# Side-chain replacements in a minibinder against a MarR family regulator

The target is a MarR family DNA-binding transcriptional regulator from Eubacteriales.

Target sequence: MKQYYLQQILSTIFFISNKIQTKGDELDERLTVRQWMTLLSIIHLPENNVSYSQIANIMGCSKQNAKKLVSVLERKGMVMISKNKFDNRAVNIEIVENCRSFLQRYYEKGNEQLKQMFKDFDEEELKILWSLLKKFATFDGSQWIGFDEKVPIDKRKEEER

Starting binder sequence: PTYEDLFQATAKTVKRYLDHGNVDPAENNATFMVETFSEDGALSRAQAIRMARRLAKIIRDAQ

Folding the sequences together gives this model.
Amino acid sequence: MKQYYLQQILSTIFFISNKIQTKGDELDERLTVRQWMTLLSIIHLPENNVSYSQIANIMGCSKQNAKKLVSVLERKGMVMISKNKFDNRAVNIEIVENCRSFLQRYYEKGNEQLKQMFKDFDEEELKILWSLLKKFATFDGSQWIGFDEKVPIDKRKEEER
Amino acid sequence: PTYEDLFQATAKTVKRYLDHGNVDPAENNATFMVETFSEDGALSRAQAIRMARRLAKIIRDAQ
């Protein structure tokens, strides 16, 4: 009884992750879901203090995988890698400014897709689901906080005209 | 924004990459931005081709 649910939940999470990536990669051919999630991670980290380890922690992947993801984004011309101001052995990773308006539009399209994915869920169900996923995400004692605040993607839209 | 405004903003980013020796990212940013402007309807097909050629020249001249 309990063992059945453990196995079904694990299998289903794996299936859903793959399904979301497959469907989400169709949103815009210029970005995969993994590339977008990497960019979103960078956007949510403090400016001038964005490292591979921090990205890896948010992405739930190894530091080596985070380096690969960032390298792809740099090659695409969407991020810039520079030396950390206080430690020249470390890097800082930043979003290229001229990409921010595109990223804002991508985010808006993605939100419409999310609404369709969850159209049969009410707010209480979403709250419960998020609570349970958050509880599971910390199964090894680590912390997962999620993206709990709206962070501006295109800062230029917030400046006075 | 005008055609020239879009070109100058893109050229600024391209030159920043070139100043760091990053030729591939400069080329890819240029291509990405021209495609994005074209998809958004901000550039006609002729304008997109012209902008791509202008950005490619900046990259060639920096090498």

All structures here are predicted, and every binding outcome is computed from them rather than measured.

## 1. Phe32→Leu

Phe32→Leu, in the binder's second helix, is predicted to boost binding greatly. Phenylalanine lies against target Arg30, Met78, Cys99 and Phe102, whereas leucine keeps only Met78 and Phe102. Although some contacts elsewhere are lost, binder Met33 reaches target Cys99, and binder Glu35 and Glu39 gain salt bridges to target Arg30 and Arg105, respectively. The smaller hydrophobic side chain may let the helix settle better. This variant becomes the parent.

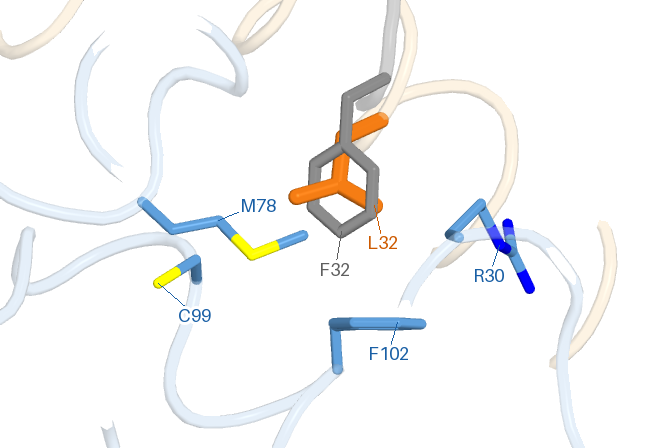
Phe32→Leu beside target Arg30, Met78, Cys99 and Phe102, with the old side chain gray, the new one orange and target residues blue. The close-ups each come from a single predicted structure, whose polar contacts are dashed; the text follows the consensus of the predictions, so the two can differ.

## 2. Tyr17→Gly, Pro25→Ser, Leu32→Trp

This variant carries Tyr17→Gly, Pro25→Ser and Leu32→Trp and comes out far behind in the prediction. It cannot be placed reliably on the target. Glycine removes the helix 1 ring that covers target Gly77, Met80 and Val96, serine replaces a proline resting on target Glu74 and Arg75, and tryptophan may crowd leucine's site. Any of these could be responsible, and none is kept.

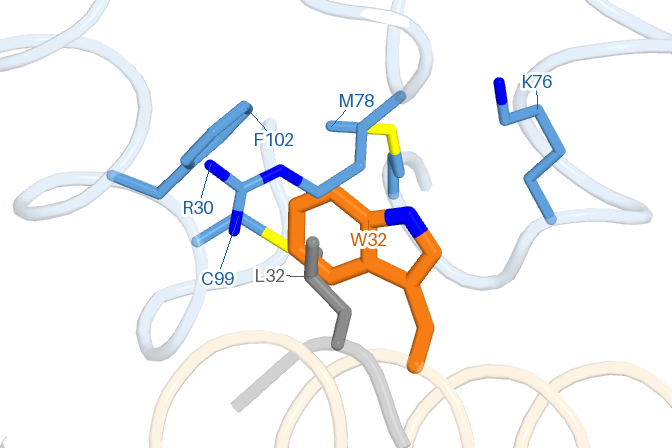
Leu32→Trp with target Arg30, Lys76, Met78, Cys99 and Phe102.

## 3. Asn29→His, Glu35→Tyr, Glu39→Gln

With Asn29→His, Glu35→Tyr and Glu39→Gln in helix 2, the modelled interaction gets much weaker. Histidine preserves asparagine's hydrogen bonds to target Asn98 and the Gly77 backbone, but the glutamates' salt bridges to target Arg30 and Arg105 disappear. Lost charge pairing is a plausible cause, though histidine's bulk may also matter. The parent stays.

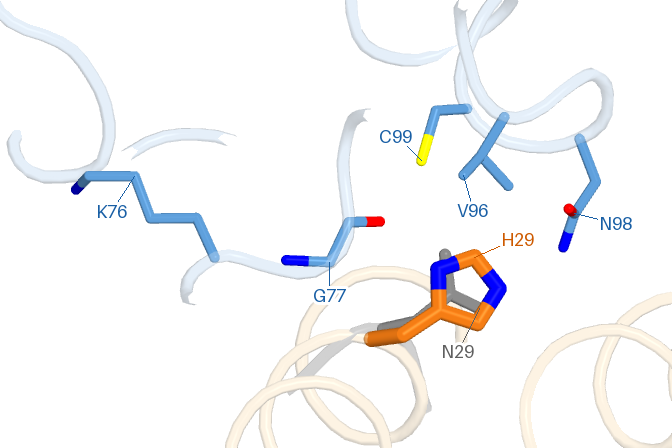
Asn29→His among target Gly77, Val96, Asn98 and Cys99.

## 4. Tyr17→Ser

On its own, Tyr17→Ser is predicted to diminish binding sharply and is dropped. Tyrosine spans target Gly77, Met80 and Val96 and hydrogen-bonds to the Val79 backbone, while serine only grazes Met80. Binder Thr13 also loses touch with target Val96. A small polar residue probably leaves this hydrophobic patch uncovered.

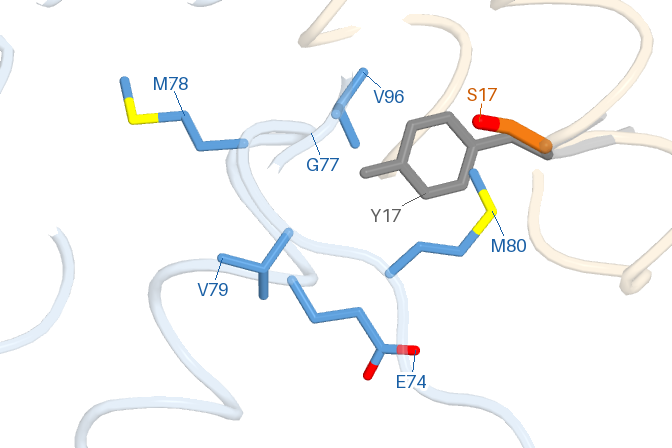
Tyr17→Ser facing target Gly77, Val79, Met80 and Val96.

## 5. Thr13→Val, Lys15→Arg, Asn22→Lys

Together, Thr13→Val, Lys15→Arg and Asn22→Lys come out ahead in the prediction. In helix 1, valine meets target Val96 and Asn98 as threonine does, and position 15 still has no lasting contact. In the binder's loop, Lys22 turns a marginal contact with target Glu74 into a salt bridge. That pairing or valine's greater hydrophobicity may account for the gain, and all three replacements are carried forward.

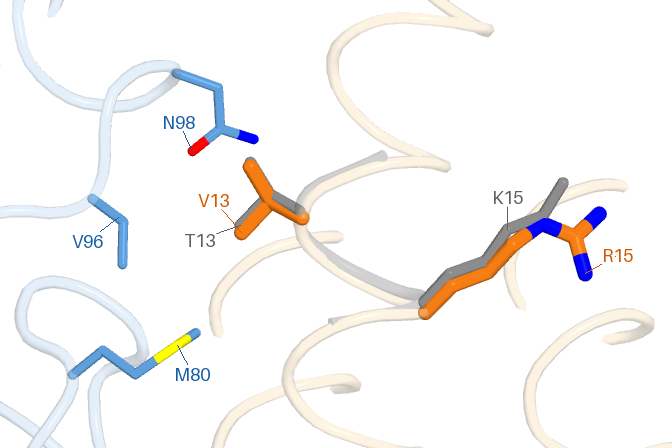
Thr13→Val and Lys15→Arg, shown with target Met80, Val96 and Asn98.

## 6. Glu39→Pro

The modelled interaction gets far weaker with Glu39→Pro, so the parent is retained. Glutamate pairs with target Arg30, whereas the variant has no dependable bound arrangement. Proline removes both the charge and a backbone hydrogen-bond donor, and so may also distort helix 2.

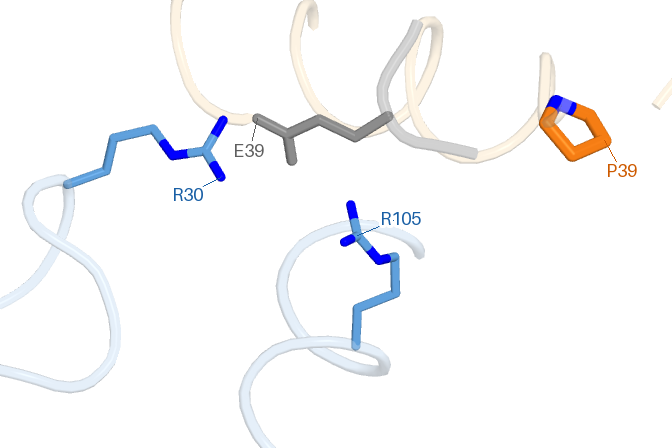
Glu39→Pro laid onto the parent's pose, with target Arg30 and Arg105.

## 7. Val13→Thr, Phe37→Tyr, Arg50→Glu

Predicted binding is essentially unchanged by Val13→Thr, Phe37→Tyr and Arg50→Glu, which are not adopted. Threonine keeps valine's contacts and adds a hydrogen bond to target Asn98. Binder Tyr37 newly brushes target Asn98 and Ser101, while position 50 in helix 3 stays outside the interface. Unless the effects cancel, position 13 seems to accept either β-branched residue.

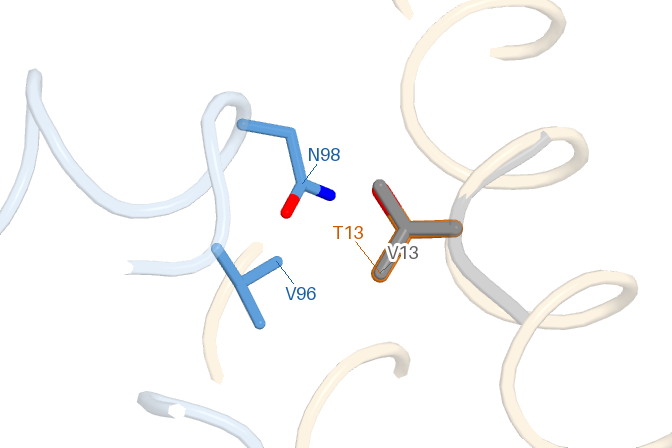
Val13→Thr next to target Val96 and Asn98.

## 8. Val13→Ala, Arg16→Val, Tyr17→Gln

Combining Val13→Ala, Arg16→Val and Tyr17→Gln puts the variant far behind in the prediction. Alanine no longer reaches target Val96, valine forfeits arginine's salt bridge to target Glu94, and glutamine only skims the patch that tyrosine covers. Helix 1 appears to lose much of its grip, despite a new contact between binder His20 and target Met80. The variant is set aside.

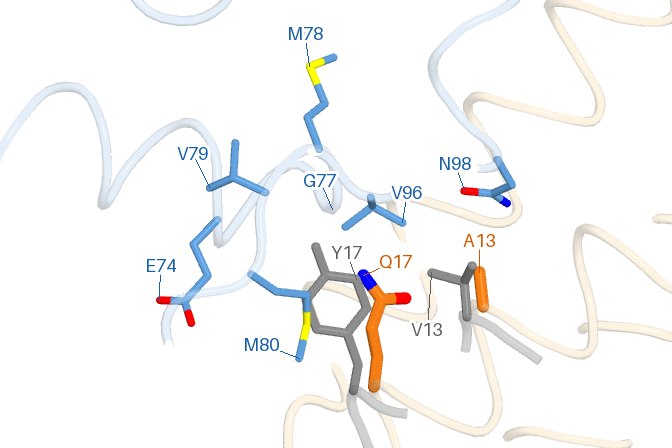
Tyr17→Gln and Val13→Ala opposite target Gly77, Met80, Val96 and Asn98.

## 9. Ala9→Asp, Arg16→Asn, Pro25→Leu

Ala9→Asp, Arg16→Asn and Pro25→Leu are predicted to diminish binding severely. The variant's placement is uncertain, so only the parent's contacts offer clues. Aspartate adds a charge near target Asn98, asparagine cannot reproduce the salt bridge to target Glu94, and leucine adds bulk beside target Glu74. Their effects cannot be separated, and the parent stands.

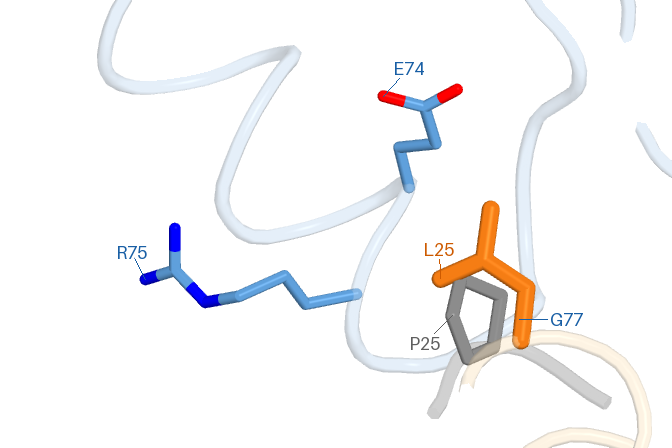
Pro25→Leu with target Glu74, Arg75 and Gly77.

## 10. Thr10→Phe, Arg16→Ala, Thr36→Glu

After Thr10→Phe, Arg16→Ala and Thr36→Glu, the modelled interaction is much weaker, and no trustworthy complex emerges. Alanine lacks arginine's reach toward target Met80 and Glu94. Phenylalanine may be too large near target Asn98, and glutamate may be ill suited to threonine's place against target Phe102. None is carried forward.

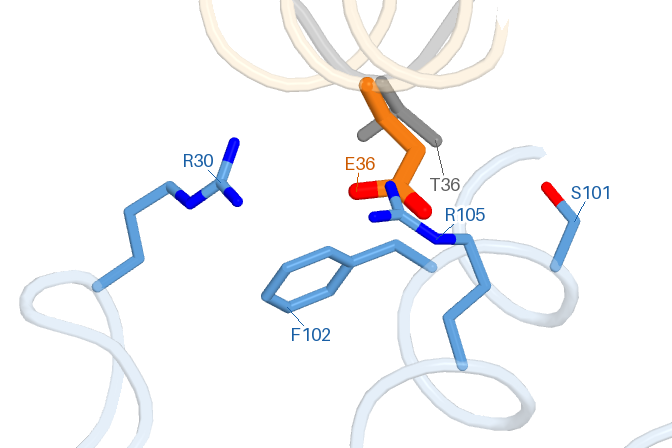
Thr36→Glu overlaid on the parent's pose, with target Arg30, Ser101, Phe102 and Arg105.

## 11. Asn29→Asp, Met33→Ala, Glu35→His

The variant with Asn29→Asp, Met33→Ala and Glu35→His falls far behind in the prediction and is discarded. Its binding mode is unresolved. Aspartate's side chain cannot donate asparagine's hydrogen bond to the target Gly77 backbone, alanine is probably too short to lie against target Asn98 and Cys99, and histidine lacks the charge that pairs with target Arg30. Each could contribute.

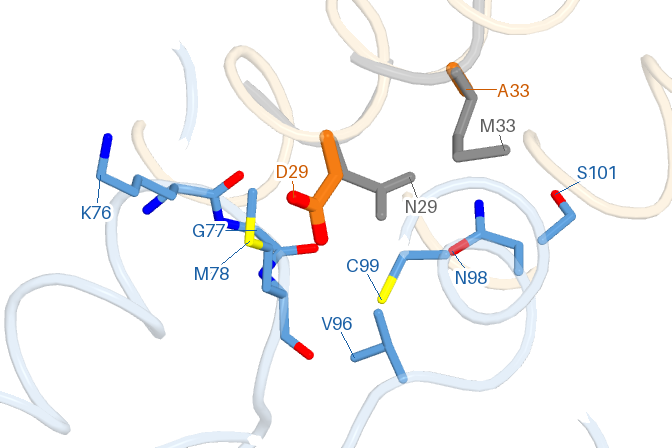
Asn29→Asp and Met33→Ala superimposed on the parent's pose, with target Gly77, Asn98 and Cys99.

## 12. Tyr17→Phe, Asp24→Glu, Asp40→Met

With Tyr17→Phe, Asp24→Glu and Asp40→Met, the modelled interaction gets stronger, giving a new parent. Phenylalanine covers the same patch as tyrosine and trades the hydrogen bond to target Val79 for packing, suggesting that the ring matters more than the hydroxyl. In helix 2, the longer Glu24 lies more fully against target Arg75. Binder Met40 gives up a salt bridge to target Arg105 but rests along both that residue and Ser101. Closer packing may explain the gain, though no single replacement can be credited.

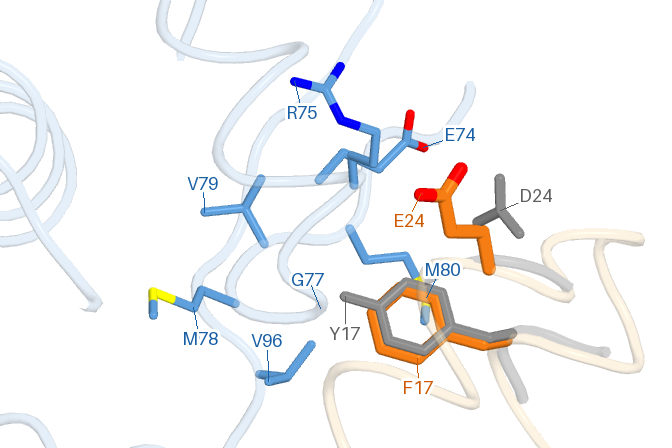
Tyr17→Phe and Asp24→Glu with target Arg75, Gly77, Val79, Met80 and Val96.

## 13. Lys12→Gln

Lys12→Gln comes out about level in the prediction and is not kept. Neither side chain at this helix 1 position engages the target consistently. Binder Met33 regains a contact with target Cys99, without evident benefit.

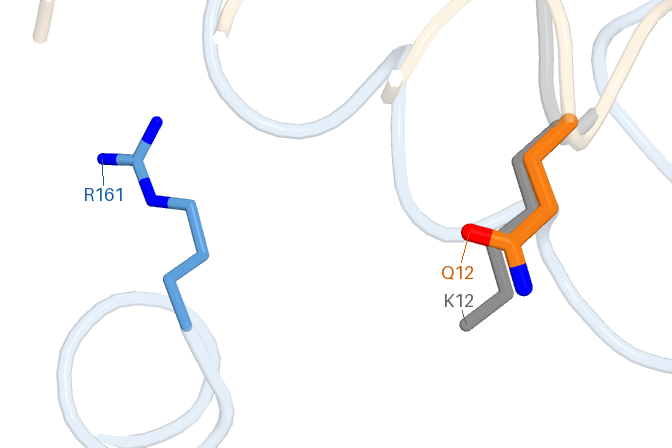
Lys12→Gln, shown with target Arg161.

## 14. Glu35→Gln

Glu35→Gln leaves the modelled interaction much as it is, and the parent remains. The salt bridge to target Arg30 becomes a hydrogen bond, and binder Thr36 loses contact with target Ser101. A neutral partner may suffice because binder Glu39 still offers that arginine a negative charge.

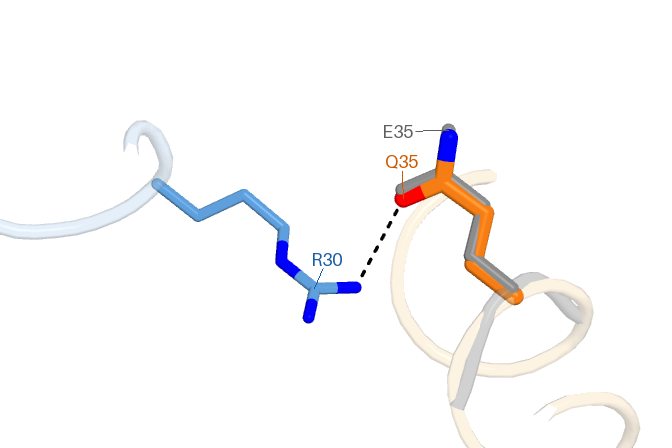
Glu35→Gln beside target Arg30.

## 15. Phe17→Leu, His20→Tyr, Asn28→Arg

The replacements Phe17→Leu, His20→Tyr and Asn28→Arg are predicted to diminish binding and are dropped. Of the ring's partners, leucine retains only target Met80, which binder Tyr20 now also leans on. Arginine loses asparagine's hydrogen bond to the target Arg75 backbone and brings positive charge close to target Lys76. Both reduced coverage and repulsion are plausible causes.

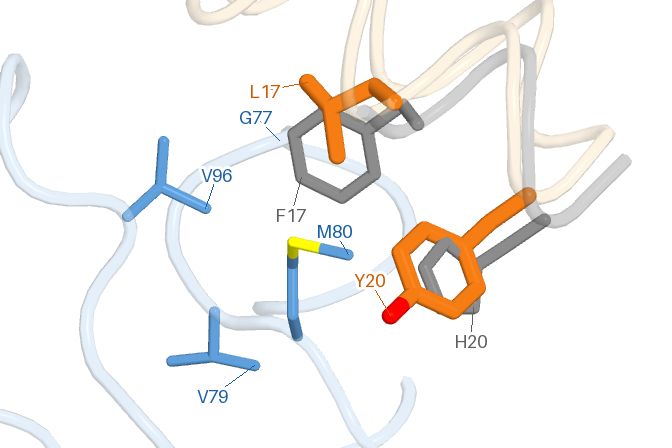
Phe17→Leu and His20→Tyr facing target Gly77, Val79, Met80 and Val96.

## 16. Lys12→Ala

Lys12→Ala makes no appreciable difference to predicted binding, and the parent is kept. Alanine, like lysine, forms no persistent target contact, so this side chain appears to contribute little.

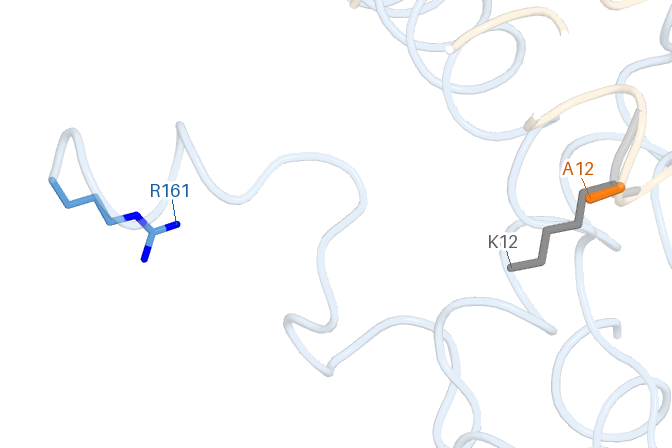
Lys12→Ala, shown with target Arg161.

## 17. Glu24→Arg, Glu35→Trp, Glu39→Ser

A variant bearing Glu24→Arg, Glu35→Trp and Glu39→Ser comes out behind in the prediction and is not adopted. Binder Arg24 still touches target Arg75 but now shares its charge. Both salt bridges to target Arg30 vanish, although tryptophan lies against target Arg30 and Phe102 and serine hydrogen-bonds to target Arg105. These contacts apparently fail to offset the poorer charge match.

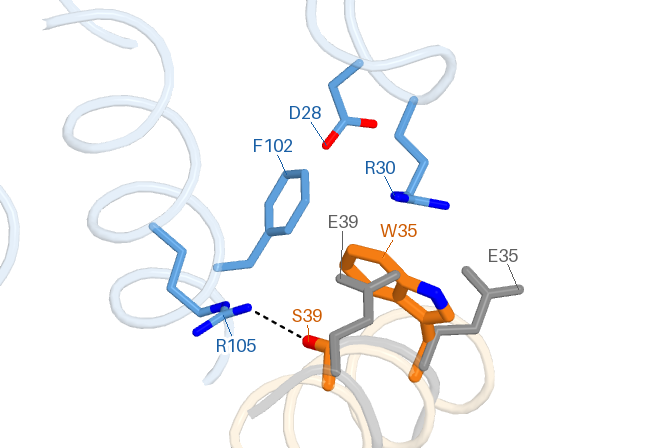
Glu35→Trp and Glu39→Ser with target Asp28, Arg30, Phe102 and Arg105.

## The best design and what the predictions favor

Variant 12 is the best overall and is far ahead of the start in the prediction. It carries Thr13→Val, Lys15→Arg, Tyr17→Phe, Asn22→Lys, Asp24→Glu, Phe32→Leu and Asp40→Met.

Final binder sequence: PTYEDLFQATAKVVRRFLDHGKVEPAENNATLMVETFSEMGALSRAQAIRMARRLAKIIRDAQ

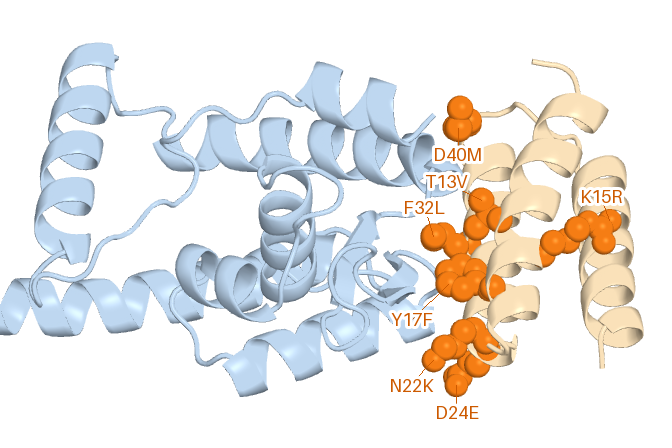
The final complex, with the target pale blue, the binder pale orange and side chains that differ from the start as orange spheres.

The predictions most clearly favor two hydrophobic anchors: an aromatic ring at binder position 17 over target Gly77, Val79, Met80 and Val96, and leucine rather than phenylalanine at position 32 against target Met78 and Phe102. Valine or threonine appears to suit position 13, methionine is accommodated at 40, and position 12 is permissive.

The polar preferences rest mostly on combined replacements and are less certain. They point to binder Arg16 and Lys22 opposite target Glu94 and Glu74, respectively, an acid at position 24 near target Arg75, and at least one acid at 35 or 39 for target Arg30. Binder Asn28 and Asn29 supply hydrogen bonds to the target backbone and seem worth preserving. The predictions argue against a small or polar nonaromatic residue at 17, proline at 39, and positive charge beside target Arg75 and Lys76.